The target is a DUF6894 domain-containing protein from Methylobacterium durans. Its site combines a largely hydrophobic surface of helix and strands with a neighbouring acidic loop.

Target sequence, possibly one domain of the protein: MKTPRYFIDLHDGSGLLRDDEGFELPDEEAARGKLTSILGRVAREFLPDTDQQVFTAAVRDQTGKVILRARLSLEVERTN

Starting binder, a 124-residue nanobody: QVQLQESGGGLVQAGDSLRLSCAASGRTGRILSVGWFRQAPGKEREFVAGIQFVLGRTHYADFVKGRFTISRDNVKNTVYLQMNSLKPEDTAVYYCAASHVLTYIKEPKDDYYWGQGTQVTVSS

Backbone model:
Amino acid sequence: MKTPRYFIDLHDGSGLLRDDEGFELPDEEAARGKLTSILGRVAREFLPDTDQQVFTAAVRDQTGKVILRARLSLEVERTN
Amino acid sequence: QVQLQESGGGLVQAGDSLRLSCAASGRTGRILSVGWFRQAPGKEREFVAGIQFVLGRTHYADFVKGRFTISRDNVKNTVYLQMNSLKPEDTAVYYCAASHVLTYIKEPKDDYYWGQGTQVTVSS
């Protein structure tokens, strides 16, 4: 038996990080957990110098179908 | 601003090993990937190896496969290039480069942060 493989692509408006290697994960629930973990790592390691930043991610299965999408955004508002 | 400093170059014999270091300082939290390039006299700067921090992926130029290993020590903000089984054709100035965008480093670009380079000389 082969463990399913999922591919997690990332986009930040400037670049696309296409995942050609993928992750061996048992099911879609595990793929969702991996997706959110990666986005959390991006947020922690990316230190924007702007008031707005959006990261988007997609999980593709082995057939190439996008099965999940996620968006993580930062918006800083000056209040008066 | 990010500053990169390469070290670890030198003169070695064919078959020897060297480990290059690329130490980053300044606003290092904006660095999402690092790559190594090399430039021999009279040639263009060419890609050697890259590491993408977010996915933890590494990749290598075809000529390097199996001999060099790129790795990261994020506690020290340092990326290494372990070079084994060195050949005279590996003689070059080796540069590290860092990128702040979500991409794989595969070709030289002016908007990367660049180190000043370290000389590697491999005699036969």

Numbering runs sequentially along each chain, without an antibody scheme. The binder engages the site mainly through its three complementarity-determining loops, CDR1, CDR2 and CDR3. Each mutant is built on, and compared with, the best design so far, called the incumbent. All structures and binding outcomes here are computed, not measured.

## Mutant 1: p.Tyr104Asn

In CDR3, Tyr104 rests against target Leu17 and hydrogen-bonds to the backbone of target Arg18. The p.Tyr104Asn variant is predicted to bind about as tightly as the incumbent and is not kept. Asn104 only grazes those residues, suggesting that the tyrosine's contacts add little in this background.

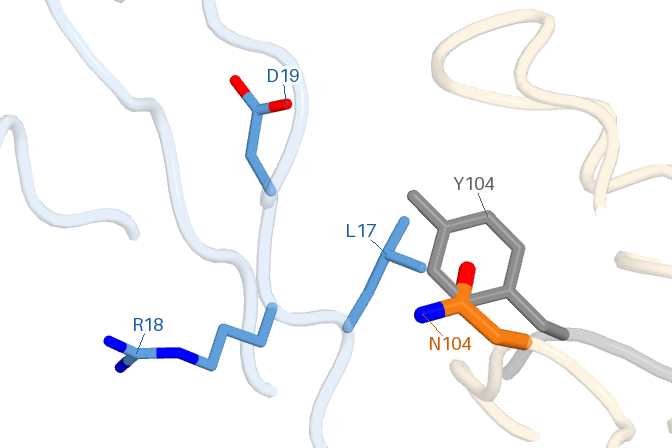
The p.Tyr104Asn edit, with the old side chain in gray, the new in orange, and target Leu17, Arg18 and Asp19 in blue. These views use one predicted model apiece and draw its polar contacts as dashes; the text goes by what most predictions agree on, which may be fewer bonds.

## Mutant 2: p.Val54Ile

Val54, in CDR2, hydrogen-bonds through its backbone to target Arg41. Applied to the incumbent, p.Val54Ile yields a tighter predicted binder and is carried forward. Ile54 keeps that bond and reaches target Leu10, Val42 and Phe46, while binder Leu102 gains contact with target Gly15. The extra carbon probably fills hydrophobic space between helix and strand.

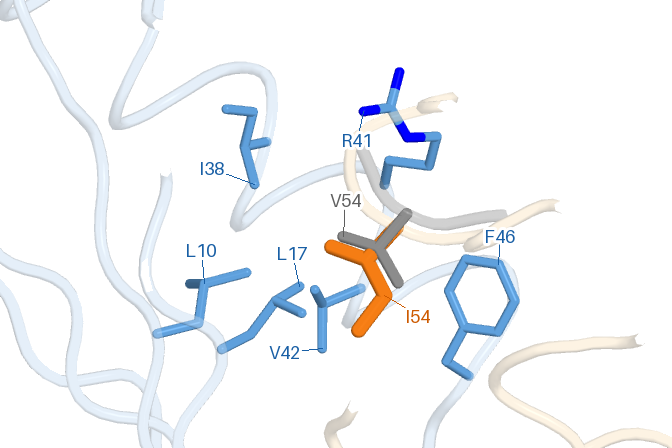
The p.Val54Ile edit among target Leu10, Arg41, Val42 and Phe46.

## Mutant 3: p.Leu32Tyr + p.Thr103Gly

Leu32 of CDR1 lies against target Phe46, and Thr103 of CDR3 brushes target Leu17. With p.Leu32Tyr + p.Thr103Gly, the modelled hold on the target tightens, and both edits are kept.

Tyr32 contacts target Phe46 and Phe55, whereas Gly103 only skims target Leu16 and Leu17. Binder Ile54 gains target Leu17, and binder Leu55 loses target Leu10. An aromatic ring spanning two phenylalanines may help, as may glycine's backbone freedom, but this mutant cannot separate them.

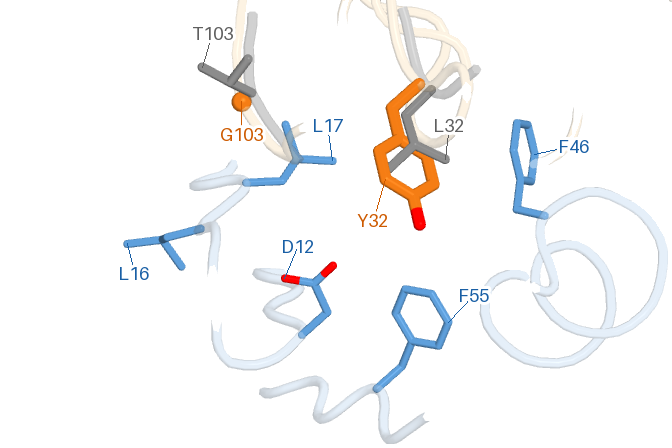
The p.Leu32Tyr + p.Thr103Gly edits with target Leu16, Leu17, Phe46 and Phe55.

## Mutant 4: p.Phe53Trp + p.Ile54Tyr

Binder Phe53 and Ile54 both touch target Phe46 and make backbone hydrogen bonds to target Arg41; Ile54 also meets target Leu10, Leu17 and Val42. Were the binder to take on p.Phe53Trp + p.Ile54Tyr, the expected result would be a large loss of binding, so the incumbent stands.

Both bonds disappear. Trp53 scarcely reaches the target, Tyr54 retains only target Leu10 and Val42, and binder Leu102 loses target Phe55. Together the larger rings seem too bulky to seat against the helix.

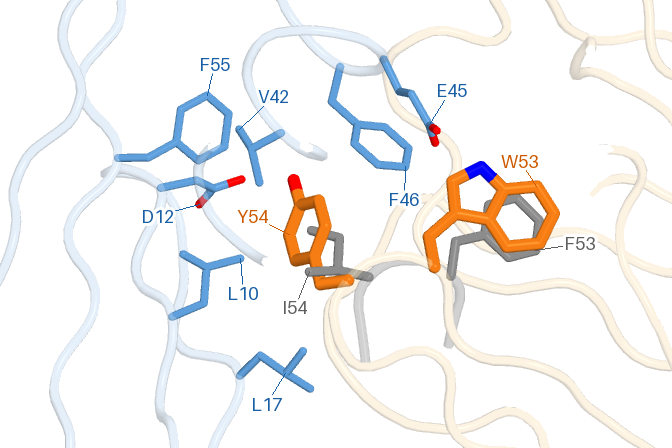
The p.Phe53Trp + p.Ile54Tyr edits with target Leu10, Val42, Glu45 and Phe46.

## Mutant 5: p.Phe53Asn + p.Ile54Leu

These edits replace the same CDR2 pair, which engages target Arg41 and the hydrophobic surface around target Phe46. According to the prediction, p.Phe53Asn + p.Ile54Leu leaves the binder less tightly bound, and it is discarded. Most contacts survive, but Leu54 lacks target Leu17 and binder Leu102 loses target Phe55. Polarity at position 53, altered branching at 54, or both could be responsible.

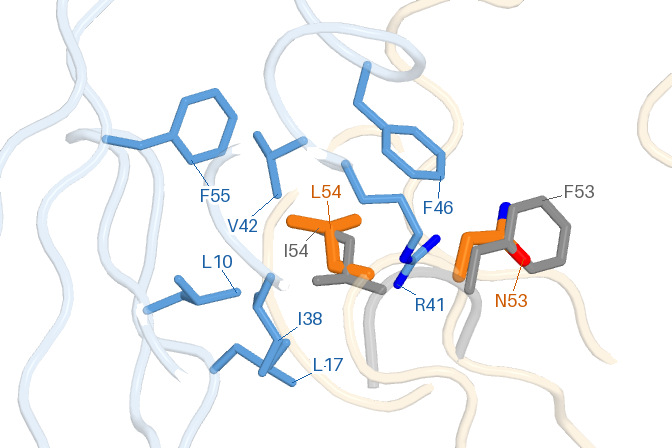
The p.Phe53Asn + p.Ile54Leu edits with target Leu10, Leu17, Arg41 and Phe46.

## Mutant 6: p.Ile54Gln + p.Arg57Asn

While Ile54 occupies the hydrophobic surface, Arg57 of CDR2 faces the acidic loop. It forms salt bridges with target Asp19 and Glu21, lies along target Glu21 and Phe23, and hydrogen-bonds to the backbone of target Gly22. The p.Ile54Gln + p.Arg57Asn variant is computed to bind less tightly and is dropped.

Asn57 hydrogen-bonds to target Asp19 and touches target Glu21, but cannot form salt bridges. Gln54 places an amide among target Leu10, Val42 and Phe46. Either change could be costly, and new CDR3 contacts with target Ser14 apparently do not compensate.

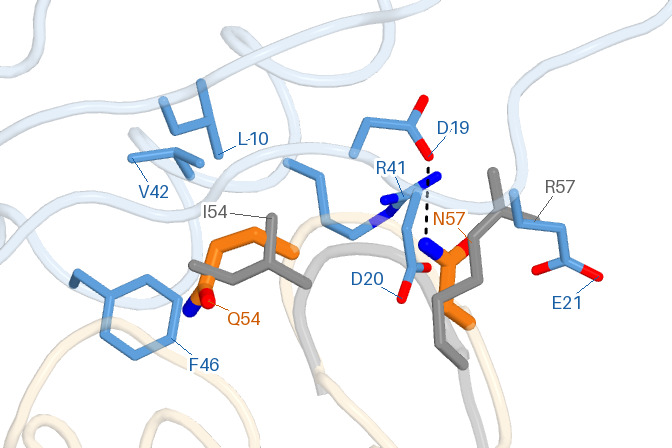
The p.Ile54Gln + p.Arg57Asn edits with target Leu10, Asp19, Glu21 and Val42.

## Mutant 7: p.Tyr32Asn + p.Leu102Lys

Binder Tyr32 spans target Phe46 and Phe55, while Leu102 of CDR3 nestles among target Leu10, His11, Asp12, Gly15, Leu17 and Phe55. Introducing p.Tyr32Asn + p.Leu102Lys yields a far looser predicted binder, which is rejected. No reliable binding arrangement emerges, so new contacts cannot be assigned. Removing a ring and putting charge into a partly hydrophobic recess are both plausible causes.

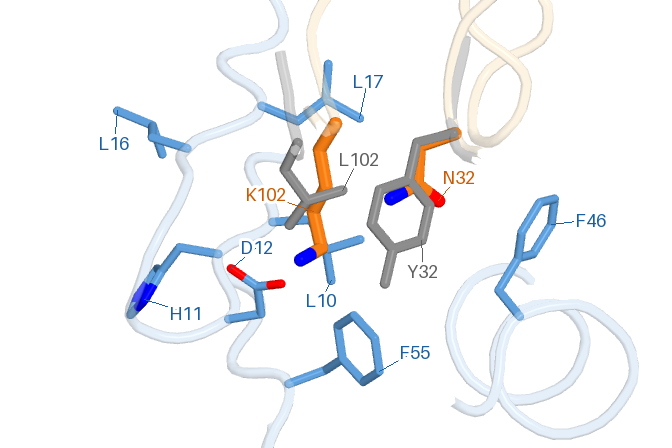
The p.Tyr32Asn + p.Leu102Lys variant laid onto the incumbent's pose, with target Leu10, Leu17, Phe46 and Phe55.

## Mutant 8: p.Gly56Glu + p.Pro108Glu

Neither Gly56 in CDR2 nor Pro108 in CDR3 touches the target consistently. With p.Gly56Glu + p.Pro108Glu, the predicted hold tightens, and this mutant becomes the incumbent. Glu56 just reaches target Arg41, and Glu108 makes no stable contact. Attraction to that arginine is conceivable, but the contacts do not explain the gain or assign it to either edit.

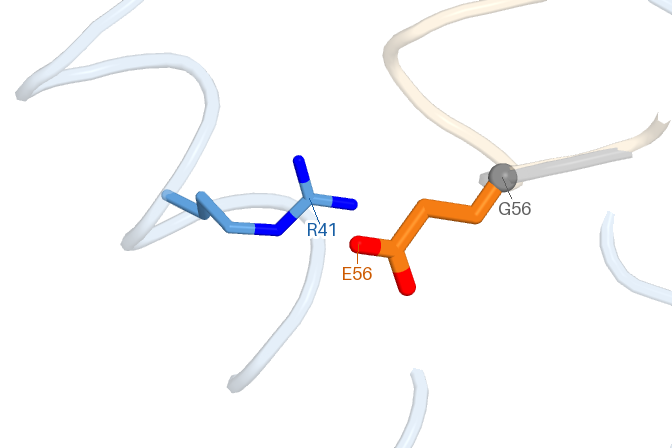
The p.Gly56Glu edit beside target Arg41.

## Mutant 9: p.Gly29Ser + p.Tyr112Asp

Gly29 of CDR1 skims target Glu45, Phe46 and Leu47; Tyr112 of CDR3 has no regular target partner. Were the binder to adopt p.Gly29Ser + p.Tyr112Asp, predicted binding would stay about the same, so neither edit is kept. Ser29 hydrogen-bonds to the backbone of target Leu47, but such a peripheral bond may merely replace one to water.

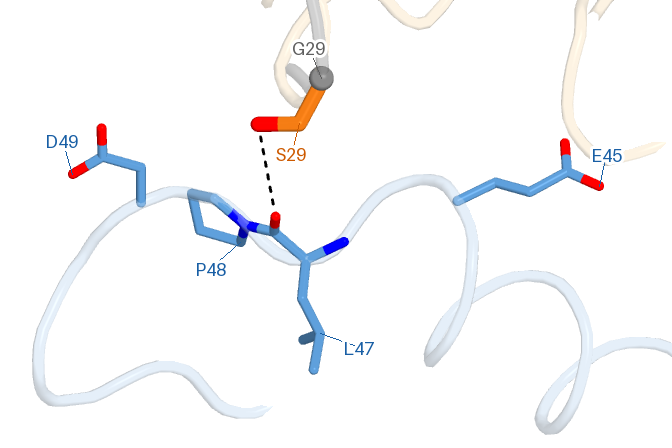
The p.Gly29Ser edit with target Glu45, Leu47, Pro48 and Asp49.

## Mutant 10: p.Gly29Ser

Here binder Gly29, lightly touching the end of the target helix, is replaced alone. On the computed evidence, p.Gly29Ser is neutral for binding, and the incumbent remains. Ser29 now only brushes target Glu45, Phe46 and Pro48, while binder Leu102 adds target Leu16. The serine's hydrogen bond does not recur, suggesting that it is marginal.

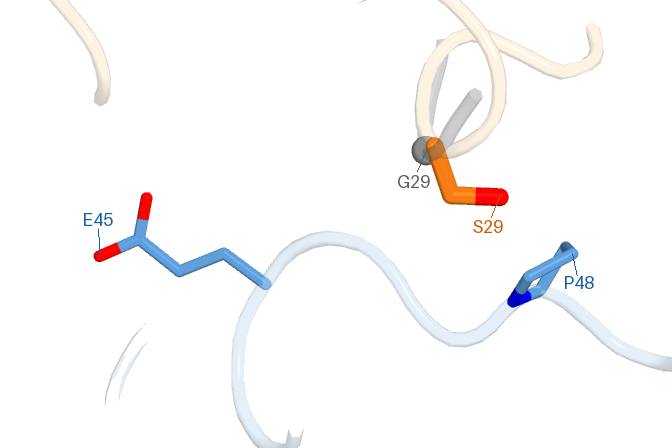
The p.Gly29Ser edit with target Glu45 and Pro48.

## Mutant 11: p.Leu55Ile + p.Tyr104Ile

Leu55 of CDR2 contacts target Leu17 and Asp19. Binder Tyr104 lies on target Leu17 and Arg18, hydrogen-bonding to the latter's backbone. The pair p.Leu55Ile + p.Tyr104Ile is expected to leave binding weaker and is not retained.

Each isoleucine keeps only target Leu17. Binder Phe53 also loses its bond to target Arg41, and binder Ile54 loses target Leu17. This suggests a disturbed CDR2, although either edit could contribute.

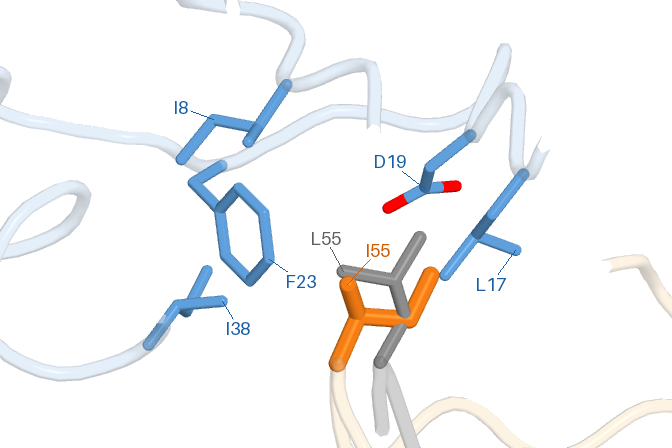
The p.Leu55Ile edit with target Ile8, Leu17, Asp19, Phe23 and Ile38.

## Mutant 12: p.Tyr32Asn

This edit isolates binder Tyr32, the ring against target Phe46 and Phe55. The p.Tyr32Asn variant is predicted to bind less tightly, so tyrosine stays. Asn32 reaches only target Phe46, and binder Phe53 loses its bond to target Arg41. Leucine at this position also misses target Phe55, supporting the inference that the ring's reach matters.

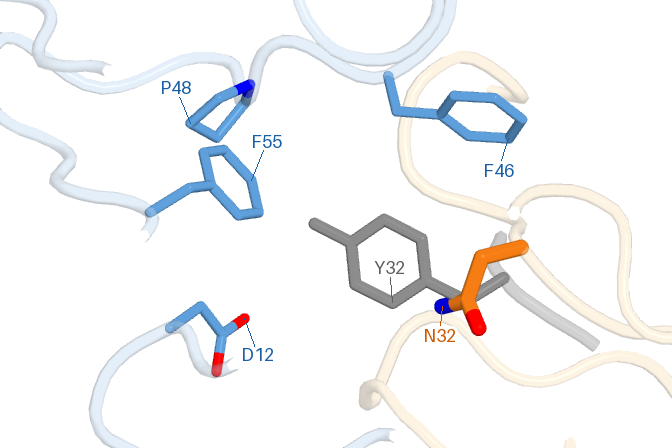
The p.Tyr32Asn edit with target Asp12, Phe46, Pro48 and Phe55.

## Mutant 13: p.Gly103Val

Binder Gly103 makes only glancing contact with target Leu16 and Leu17. Applied to the incumbent, p.Gly103Val yields a looser modelled binder and is set aside.

Val103 hardly meets target Leu17. Binder Leu102 gains a backbone hydrogen bond with target Leu16, and framework Arg72 meets target Phe46, but binder Ile54 and Leu55 lose target Leu17 and Asp19, respectively. A branched residue may constrain CDR3 and shift how the binder sits.

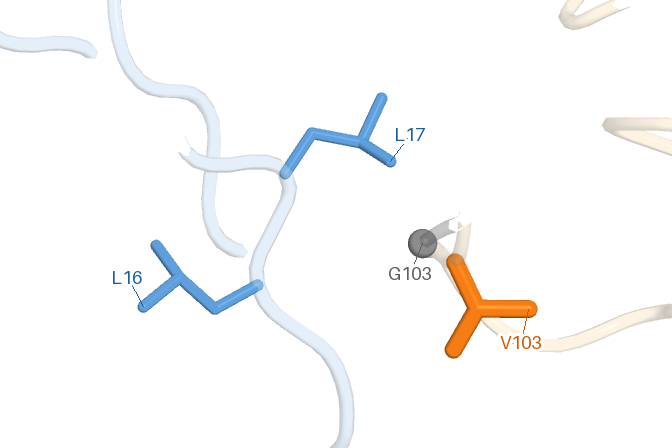
The p.Gly103Val edit beside target Leu16 and Leu17.

## Mutant 14: p.Leu55Ile

Binder Leu55, which rests on target Leu17 and Asp19, now changes alone. With p.Leu55Ile, the computed hold loosens, and leucine is retained. Ile55 loses target Asp19 and binder Ile54 loses target Leu17, although binder Glu56 gains a salt bridge with target Arg41. Since leucine and isoleucine are isomers, the likely cause is shape, with branching near the backbone fitting less well.

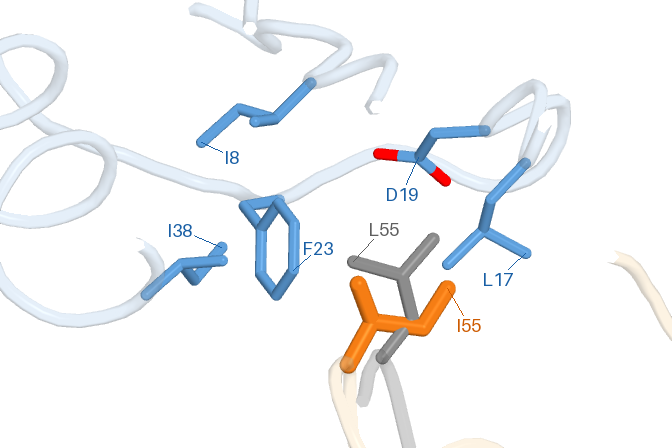
The p.Leu55Ile edit among target Leu17, Asp19, Phe23 and Ile38.

## Mutant 15: p.Ile31Val

Ile31 of CDR1 grazes target Phe46. Were the binder to take on p.Ile31Val, essentially no change in binding would be expected, and the edit is not kept. Val31 makes the same faint contact, so the missing carbon appears dispensable.

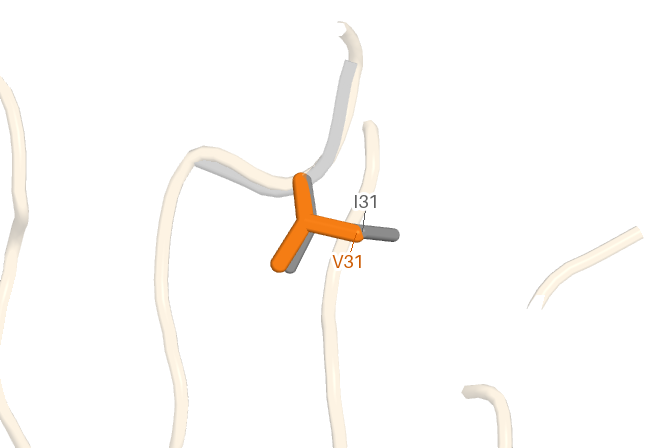
The p.Ile31Val edit, with no target residue near enough to be drawn.

## Mutant 16: p.Phe53Leu

Binder Phe53 leans on target Phe46 and bonds through its backbone to target Arg41. As modelled, p.Phe53Leu makes little difference to binding, and the incumbent stands. Leu53 preserves both interactions, so an aromatic ring seems unnecessary here. Binder Glu56 gains a salt bridge with target Arg41 while binder Ile54 loses target Leu17. Both shifts also accompany p.Leu55Ile, so they alone are unlikely to decide the outcome.

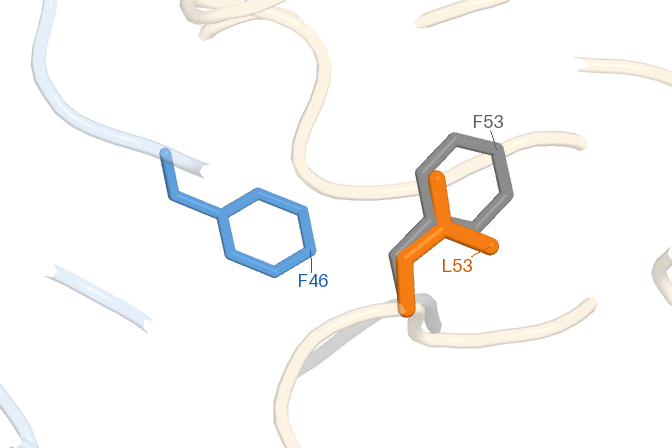
The p.Phe53Leu edit beside target Phe46.

## The resulting design

The best design overall: QVQLQESGGGLVQAGDSLRLSCAASGRTGRIYSVGWFRQAPGKEREFVAGIQFILERTHYADFVKGRFTISRDNVKNTVYLQMNSLKPEDTAVYYCAASHVLGYIKEEKDDYYWGQGTQVTVSS

It carries p.Leu32Tyr + p.Val54Ile + p.Gly56Glu + p.Thr103Gly + p.Pro108Glu and is predicted to bind far better than the starting nanobody, with moderate confidence in the modelled interface. In CDR1, Arg27 also forms a salt bridge with target Asp49, and Arg30 rests on target Pro48.

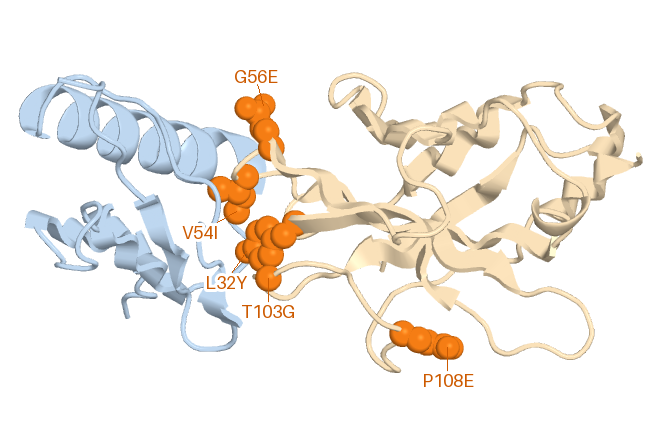
The final complex, with the target pale blue, the binder pale orange, and side chains that differ from the start as orange spheres.

The predictions favor a binder that covers target Leu10, Leu17, Val42, Phe46 and Phe55 with closely fitting side chains: tyrosine at binder position 32, isoleucine at 54 and leucine at 55 and 102, with glycine at 103. They also favor CDR2 backbone bonds to target Arg41, binder Arg57 facing the acidic loop, and the glutamate pair at 56 and 108. The evidence for positions 56, 57, 102 and 108 comes only from combined edits.

Binder positions 29, 31, 53 and 104 each tolerate at least one substitution without predicted gain. The predictions argue against a short polar residue at 32, branching near the backbone at 55 or 103, and enlarging 53 and 54 together. More tentatively, they disfavor polarity at 54, charge at 102 and loss of the positive charge at 57.